# Fitting a nanobody to a cupin domain

Our target is a cupin type-2 domain-containing protein from Gammaproteobacteria. The site is a largely hydrophobic pocket among its strands, bordered by loops and an acidic stretch.

Here is the target: MFNYTLYENLLEEIEIPRVGITSRPLYQGDKVRAVIFGFAENEEMTEHTASSPAIVQVLEGECIFTFDQEPRTMTPGSWAIMDAKMPHSIQATKPLKFLLHLLKDNQ

And here is our starting nanobody: QVQLVESGGGLVQAGGSLRLSCAASGFTYKNGSRAWFRRAPGKEREFVAYIRFSDDRAEYTDSVKGRFTISRDHAKNTVSLQMNSLRPEDTAVYYCAKPYWDDFKQQFYWGQGTRVTVSA

Co-folded model of the target and the binder:
Amino acid sequence: MFNYTLYENLLEEIEIPRVGITSRPLYQGDKVRAVIFGFAENEEMTEHTASSPAIVQVLEGECIFTFDQEPRTMTPGSWAIMDAKMPHSIQATKPLKFLLHLLKDNQ
Amino acid sequence: QVQLVESGGGLVQAGGSLRLSCAASGFTYKNGSRAWFRRAPGKEREFVAYIRFSDDRAEYTDSVKGRFTISRDHAKNTVSLQMNSLRPEDTAVYYCAKPYWDDFKQQFYWGQGTRVTVSA
């Protein structure tokens, strides 16, 4: 038995808030968790870690994504994968729609 | 351990002023933000003010704009809320909160709260 989940336009799945950071869960499976975020301009997801490797990408807007103290500008079309437990932070420099996939390891 | 300690609450007459303070200890990060929330009797905790440490930008809920000012002392890791033109509806327990992120999820450290009572 095969299943799928489809979002025809991810940009429609979240509205950027006037203030702060909001999120919407897109998918929760045993191997993958997907979340879309909306950042108001100049909002920051401060430095932290995640327990899983993460794929991060920008769908709309612009941010500075800091990978273990190395800041990088990310724009629509930017894509990265980072190791579990890597310290990171995200500061929106423009109103931002940001997509996250956490790659779960069922050991 | 992260600890947040509020001070400066008390009883004041309408039109008066109070200055709340939030001292933070027990963590290694100095970036991020600090917020004030309040809980009036019989109501849910609500957002009051926020200061972002990267650029010192402040945001306020509409009902306190122009009357309350959030600020920080960079040297002492303290955040203050100056409350002017107080009204009876500002009566609440005021909480200092430190937002943080873990696993791409927002979390909060909370203080114990300081009571503000505004009499008519």

Numbering runs sequentially along each chain, without an antibody scheme. Every structure and binding effect here is computed, not measured. We compare each mutant of the binder with the incumbent, the best design so far.

## Aspartate 55 to lysine, tryptophan 101 to valine

In the binder's CDR2, Asp55 grazes target Asn42, while Trp101 in CDR3 rests on target Ile21, Met45, Thr46 and His48. The predicted effect of these substitutions is that binding gets much weaker. No reliable pose emerges. Valine may be too small to cover tryptophan's patch, though the charge reversal could contribute.

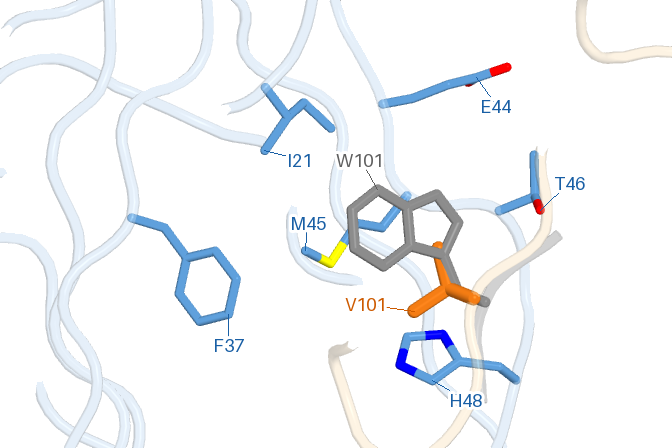
Tryptophan 101 to valine, old side chain gray and new orange, with target residues including Ile21, Met45 and His48 in blue. Dashes in these pictures mark polar contacts in a single prediction; a bond that most other predictions lack is treated as absent in the text.

## Phenylalanine 104 to tryptophan, lysine 105 to glycine

Further along CDR3, Phe104 sits in the pocket among target residues including Met45, Met82, His88 and Leu100. Binder Lys105 lies near the target's like-charged Arg33. Here the pair sharply lowers predicted binding, leaving no dependable pose. Glycine might loosen the loop, but this mutant cannot separate the two changes.

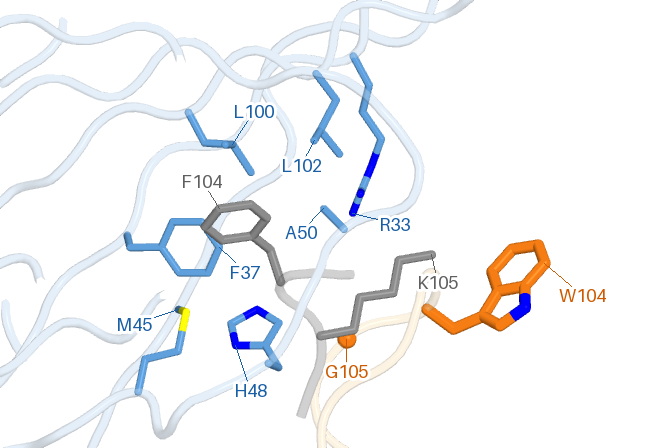
Phenylalanine 104 to tryptophan and lysine 105 to glycine, laid onto the earlier pose near target Arg33, Met45 and Leu100.

## Glycine 32 to glutamine, phenylalanine 104 to methionine

Gly32 in CDR1 just reaches target Thr46, and binder Phe104 occupies the pocket. This mutant is predicted to grip far less tightly, and its placement is uncertain. Perhaps flexible methionine replaces a flat ring poorly, or glutamine crowds CDR1.

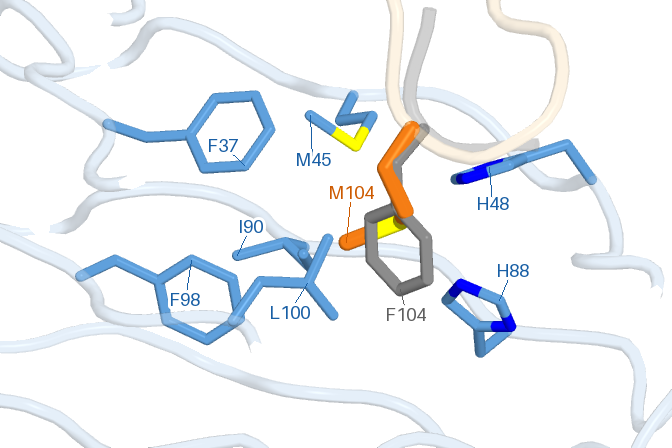
Phenylalanine 104 to methionine, among target Phe37, Met45, His88 and Phe98.

## Aspartate 102 to glutamate, lysine 105 to glutamine

In CDR3, Asp102 brushes target His48 and Thr49, and Lys105 neighbors target Arg33. The expected effect is binding that is neither clearly stronger nor weaker. Binder Glu102 keeps those light contacts and Gln105 removes the like charge, while Asp103 stops packing against target Ala50. Any repulsion relieved seems minor, and we keep the incumbent.

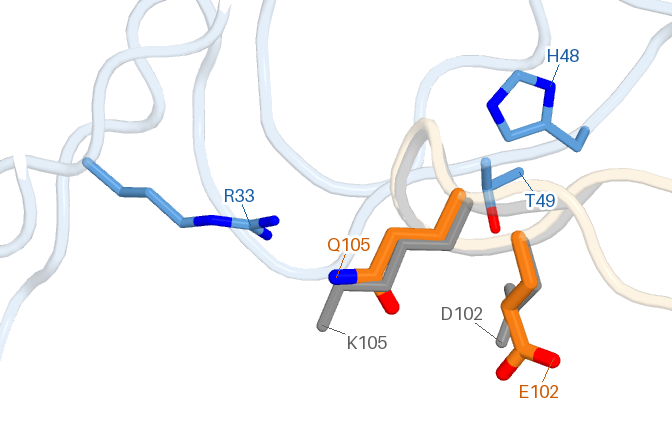
Aspartate 102 to glutamate and lysine 105 to glutamine, beside target Arg33, His48 and Thr49.

## Arginine 52 to glutamine, aspartate 103 to methionine

Arg52 in CDR2 lies against target Asn42 and forms a salt bridge with Glu43. Asp103 in CDR3 hydrogen-bonds to the target backbone at Thr49 and Ser51. Here the substitutions greatly lower modelled binding, and no convincing pose remains. Glutamine lacks the bridge's charge and methionine accepts hydrogen bonds poorly, so either could be responsible.

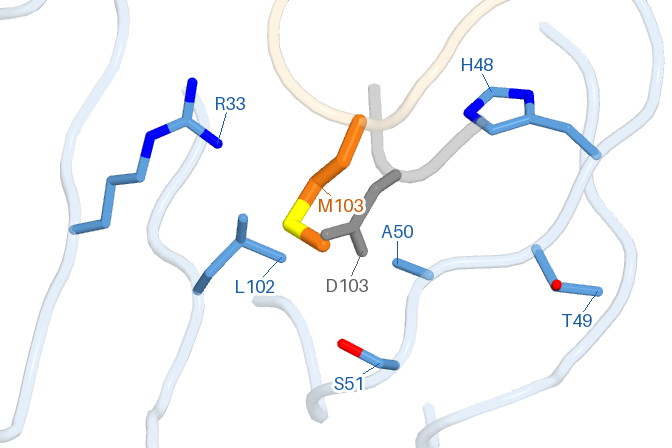
Aspartate 103 to methionine, laid onto the earlier pose near target Thr49, Ala50 and Ser51.

## Asparagine 31 to lysine, arginine 57 to alanine

Neither Asn31 in CDR1 nor Arg57 in CDR2 has a lasting target contact. This form of the binder is predicted to grip more tightly. Its Lys31 forms a salt bridge with target Glu44, while its Ala57 stays out of contact. A long, positive side chain reaching the acidic stretch plausibly helps, though alanine may too. We carry both forward in a new incumbent.

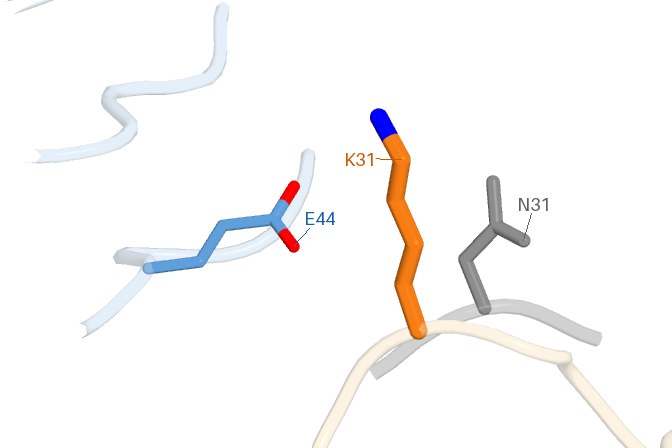
Asparagine 31 to lysine, beside target Glu44.

## Lysine 31 to arginine, serine 54 to arginine

Binder Lys31 now pairs with target Glu44, and Ser54 in CDR2 skims target Asn42. The computed effect is roughly unchanged binding. Binder Arg31 keeps the bridge, Arg54 contacts target Asn42 and hydrogen-bonds to Gln91, and binder Asp55 gains a hydrogen bond to target Asn42. These exposed bonds may merely replace bonds to water. The incumbent stays.

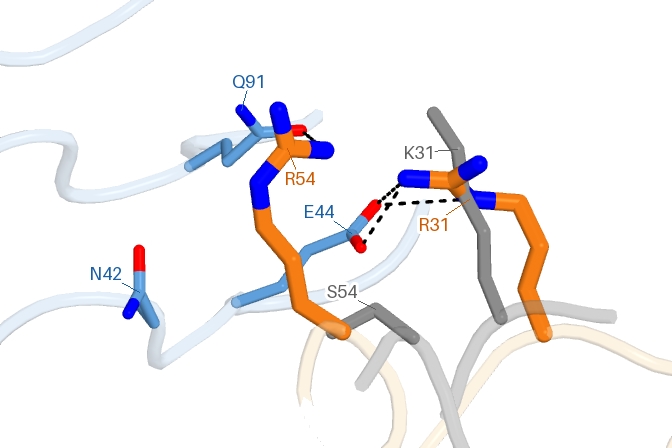
Serine 54 to arginine and lysine 31 to arginine, with target Asn42, Glu44 and Gln91.

## Tryptophan 101 to valine, aspartate 102 to tyrosine

Back in CDR3, Trp101 covers target Ile21, Met45 and His48, while binder Asp102 makes only glancing contact. Here the pair lowers computed binding steeply, with no trustworthy pose. Both mutants with valine here have fared badly, suggesting that the broad ring matters, although neither isolates it.

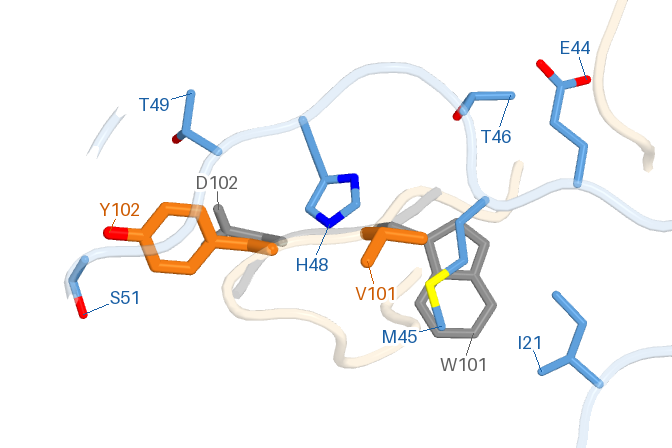
Tryptophan 101 to valine and aspartate 102 to tyrosine, near target Ile21, Met45, His48 and Thr49.

## Tyrosine 50 to aspartate, arginine 52 to proline

Both CDR2 residues hold target Glu43, Tyr50 by a hydrogen bond and Arg52 by a salt bridge. This mutant is expected to grip much less tightly. The pose shifts: binder Asp50 pairs with target Arg18, Pro52 meets target Val19, and binder Tyr29 reaches target Asn42 and Glu44. CDR3 meanwhile loses contacts with target His48 and Thr49. The new arrangement apparently cannot make up for those losses.

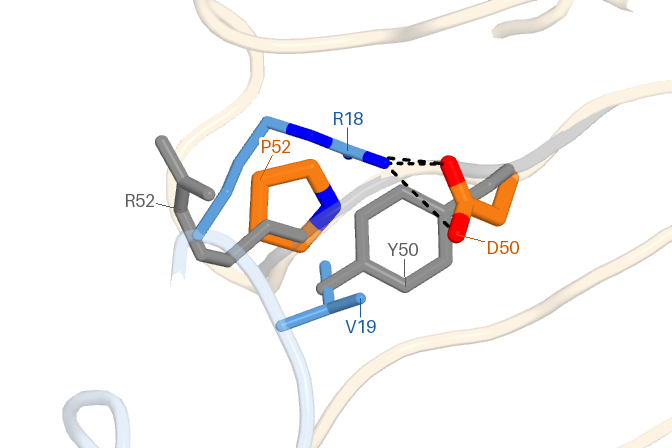
Arginine 52 to proline and tyrosine 50 to aspartate near target Arg18 and Val19, with the old binder laid onto the new pose.

## Aspartate 102 to serine, phenylalanine 104 to arginine

Binder Asp102 sits at the interface's edge, and Phe104 is surrounded by mostly nonpolar target side chains. The predicted effect is that binding gets far weaker. The binder cannot be reliably placed. Burying arginine's charge is probably costly, though we cannot exclude an effect of serine.

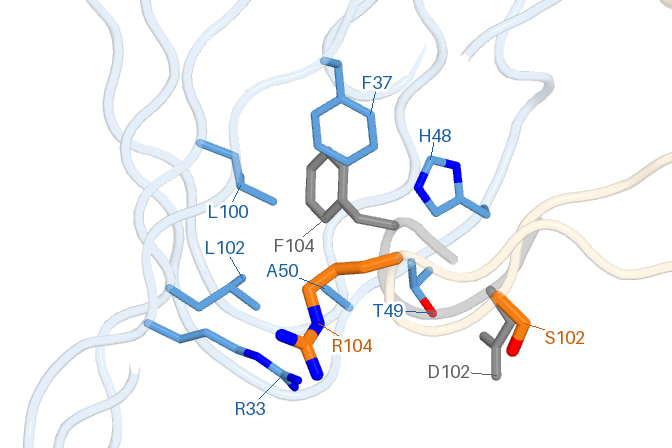
Phenylalanine 104 to arginine and aspartate 102 to serine, near target Phe37, His48, Thr49 and Leu100.

## Arginine 52 to glutamate, aspartate 102 to tyrosine

Binder Arg52 complements target Glu43, while binder Asp102 lightly touches target His48 and Thr49. Here the substitutions lower predicted binding severely. Binder Glu52 puts acid beside acid, and Tyr50 loses its hydrogen bond to target Glu43. That disruption probably outweighs new packing by binder Tyr102 against target Thr49 and by binder Phe104 in the pocket.

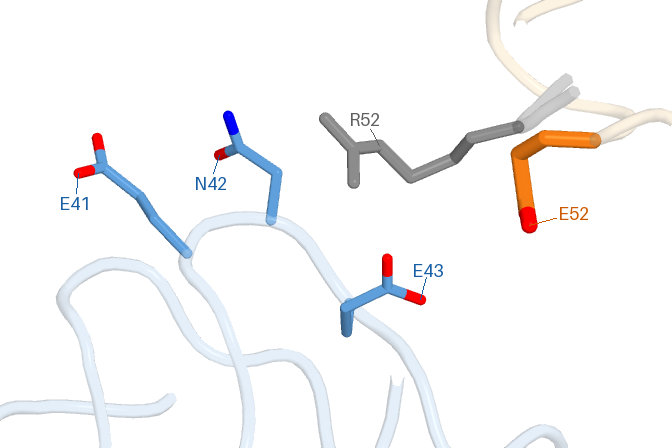
Arginine 52 to glutamate, beside target Glu41, Asn42 and Glu43.

## Aspartate 103 to leucine, phenylalanine 104 to tyrosine

Binder Asp103 bonds to the target's loop backbone, next to where binder Phe104 enters the pocket. This form is modelled to grip far less tightly, and finds no credible pose. Leucine's side chain cannot hydrogen-bond, and tyrosine might bury an unpaired hydroxyl. Either could hurt.

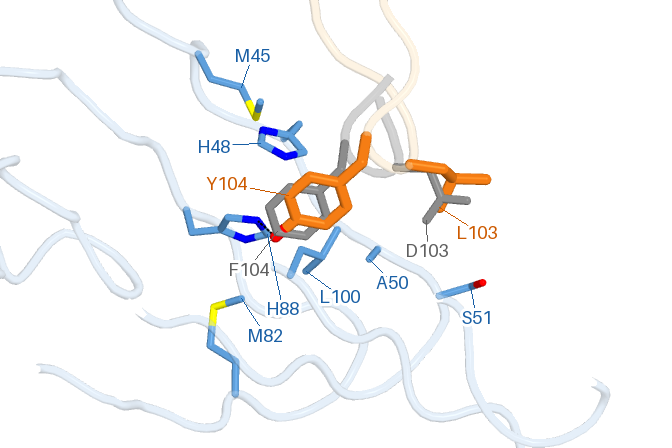
Phenylalanine 104 to tyrosine and aspartate 103 to leucine, with target Met45, Ser51, Met82 and His88.

## Phenylalanine 104 to tryptophan, lysine 105 to glutamine

Besides filling the pocket, binder Phe104 bonds through its backbone to target His48. Binder Lys105 remains near target Arg33. The expected effect is that binding stays about the same. Binder Trp104 keeps that bond and also reaches target Phe37, Val56, Phe65 and Ile90, while binder Gln105 grazes target Arg33. So a larger ring seems to fit, which points toward glycine as the trouble in the earlier tryptophan mutant. We retain the incumbent.

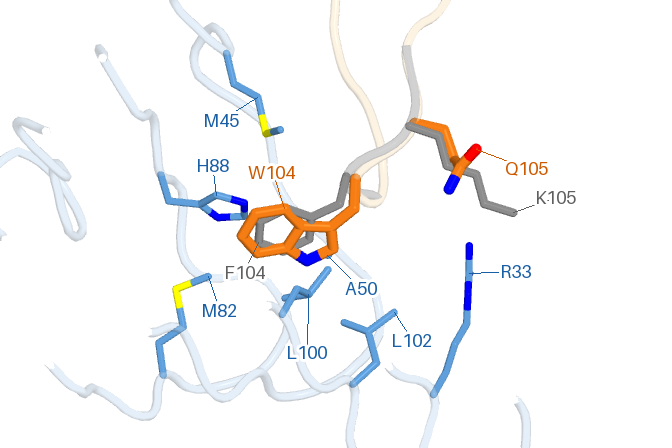
Phenylalanine 104 to tryptophan and lysine 105 to glutamine, among target Arg33, Met45, Met82 and His88.

## Tyrosine 50 to asparagine, arginine 52 to phenylalanine

Binder Tyr50 leans on target Val19 and joins binder Arg52 in holding target Glu43. Here the pair lowers expected binding. The shorter Asn50 makes no lasting contact, and Phe52 settles against target Val19 and Gly20. That packing seems only a partial substitute for the lost polar bonds.

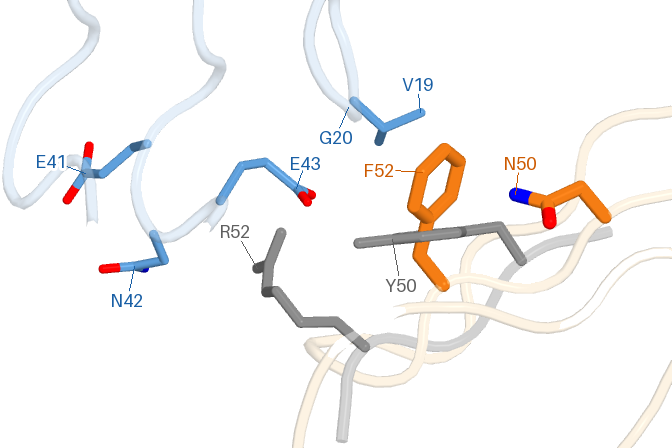
Arginine 52 to phenylalanine and tyrosine 50 to asparagine, near target Val19, Gly20 and Glu43.

## Aspartate 56 to glycine, proline 99 to isoleucine

Neither Asp56 in CDR2 nor Pro99 in CDR3 consistently touches the target. This mutant is predicted to grip more tightly. The new residues also lack steady contact, so the explanation is uncertain. However, binder Tyr50 now meets target Gly20, and the backbone of binder Ala58 hydrogen-bonds to target Arg18. Adding glycine or removing proline may let the loops settle differently. Both substitutions join the incumbent.

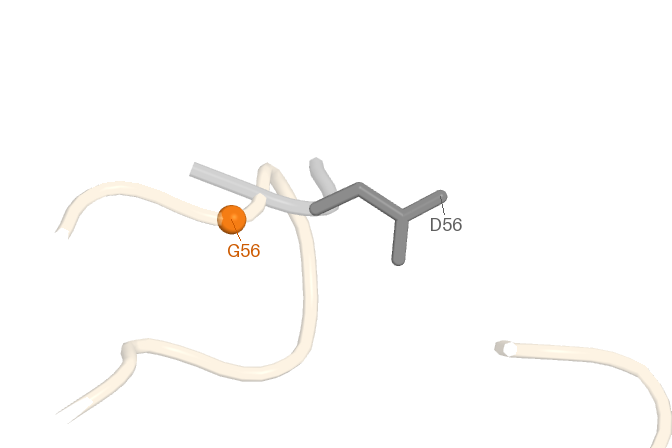
Aspartate 56 to glycine, with no target residue near enough to draw.

## Lysine 31 to arginine, aspartate 103 to leucine

Binder Lys31 bridges to target Glu44, and the side chain of binder Asp103 bonds to the backbone of target Ser51. The modelled effect is that binding gets much weaker. Binder Arg31 preserves the bridge, and Leu103 keeps the backbone bond to target Thr49 but loses the bond to Ser51. Binder Ala58 also releases target Arg18. Since arginine 31 was tolerated earlier, leucine is the likelier cause.

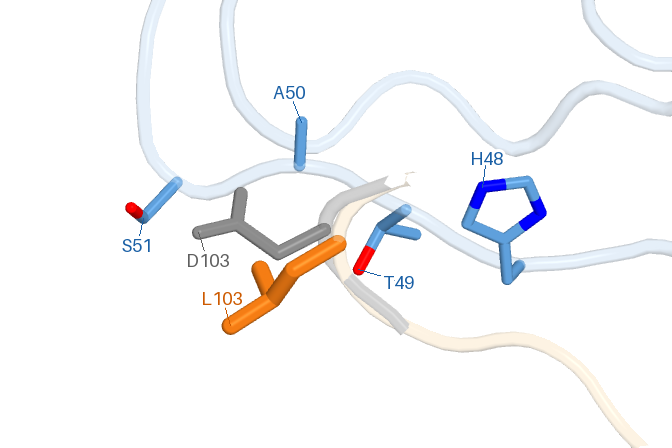
Aspartate 103 to leucine, beside target His48, Thr49, Ala50 and Ser51.

## What this target wants

Our best design combines asparagine 31 to lysine, aspartate 56 to glycine, arginine 57 to alanine and proline 99 to isoleucine. It is predicted to bind far better than the start, with a confidently modelled interface.

Here is its sequence: QVQLVESGGGLVQAGGSLRLSCAASGFTYKKGSRAWFRRAPGKEREFVAYIRFSDGAAEYTDSVKGRFTISRDHAKNTVSLQMNSLRPEDTAVYYCAKIYWDDFKQQFYWGQGTRVTVSA

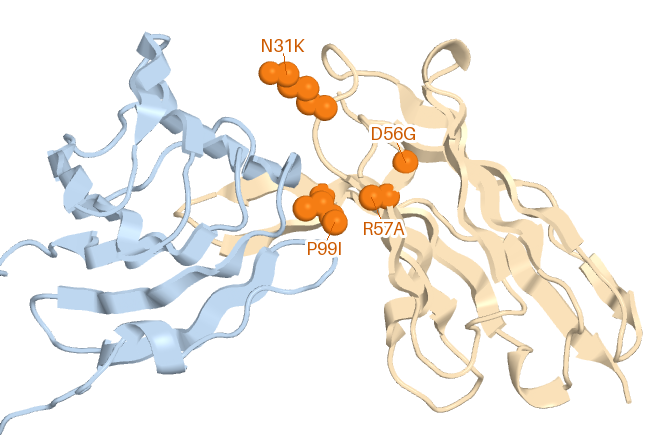
The final complex, target pale blue and binder pale orange, with side chains that differ from the start as orange spheres.

Because substitutions come in pairs, our lessons about single positions are inferences. In CDR3, the predictions favor tryptophan at 101, aspartate at 103 to bond with the target backbone, and phenylalanine at 104 in the pocket, where tryptophan can also fit. They favor binder Tyr50 and Arg52 holding target Glu43, and lysine or arginine at binder position 31 facing target Glu44. Glycine 56 with isoleucine 99 appears to help the binder indirectly.

The predictions argue against putting charge in the pocket, shrinking binder residue 101, making 103 hydrophobic, placing glycine at 105, or facing target Glu43 with another acid. And extra contacts alone need not improve predicted binding: the gains here come from keeping the central anchors and adjusting what surrounds them.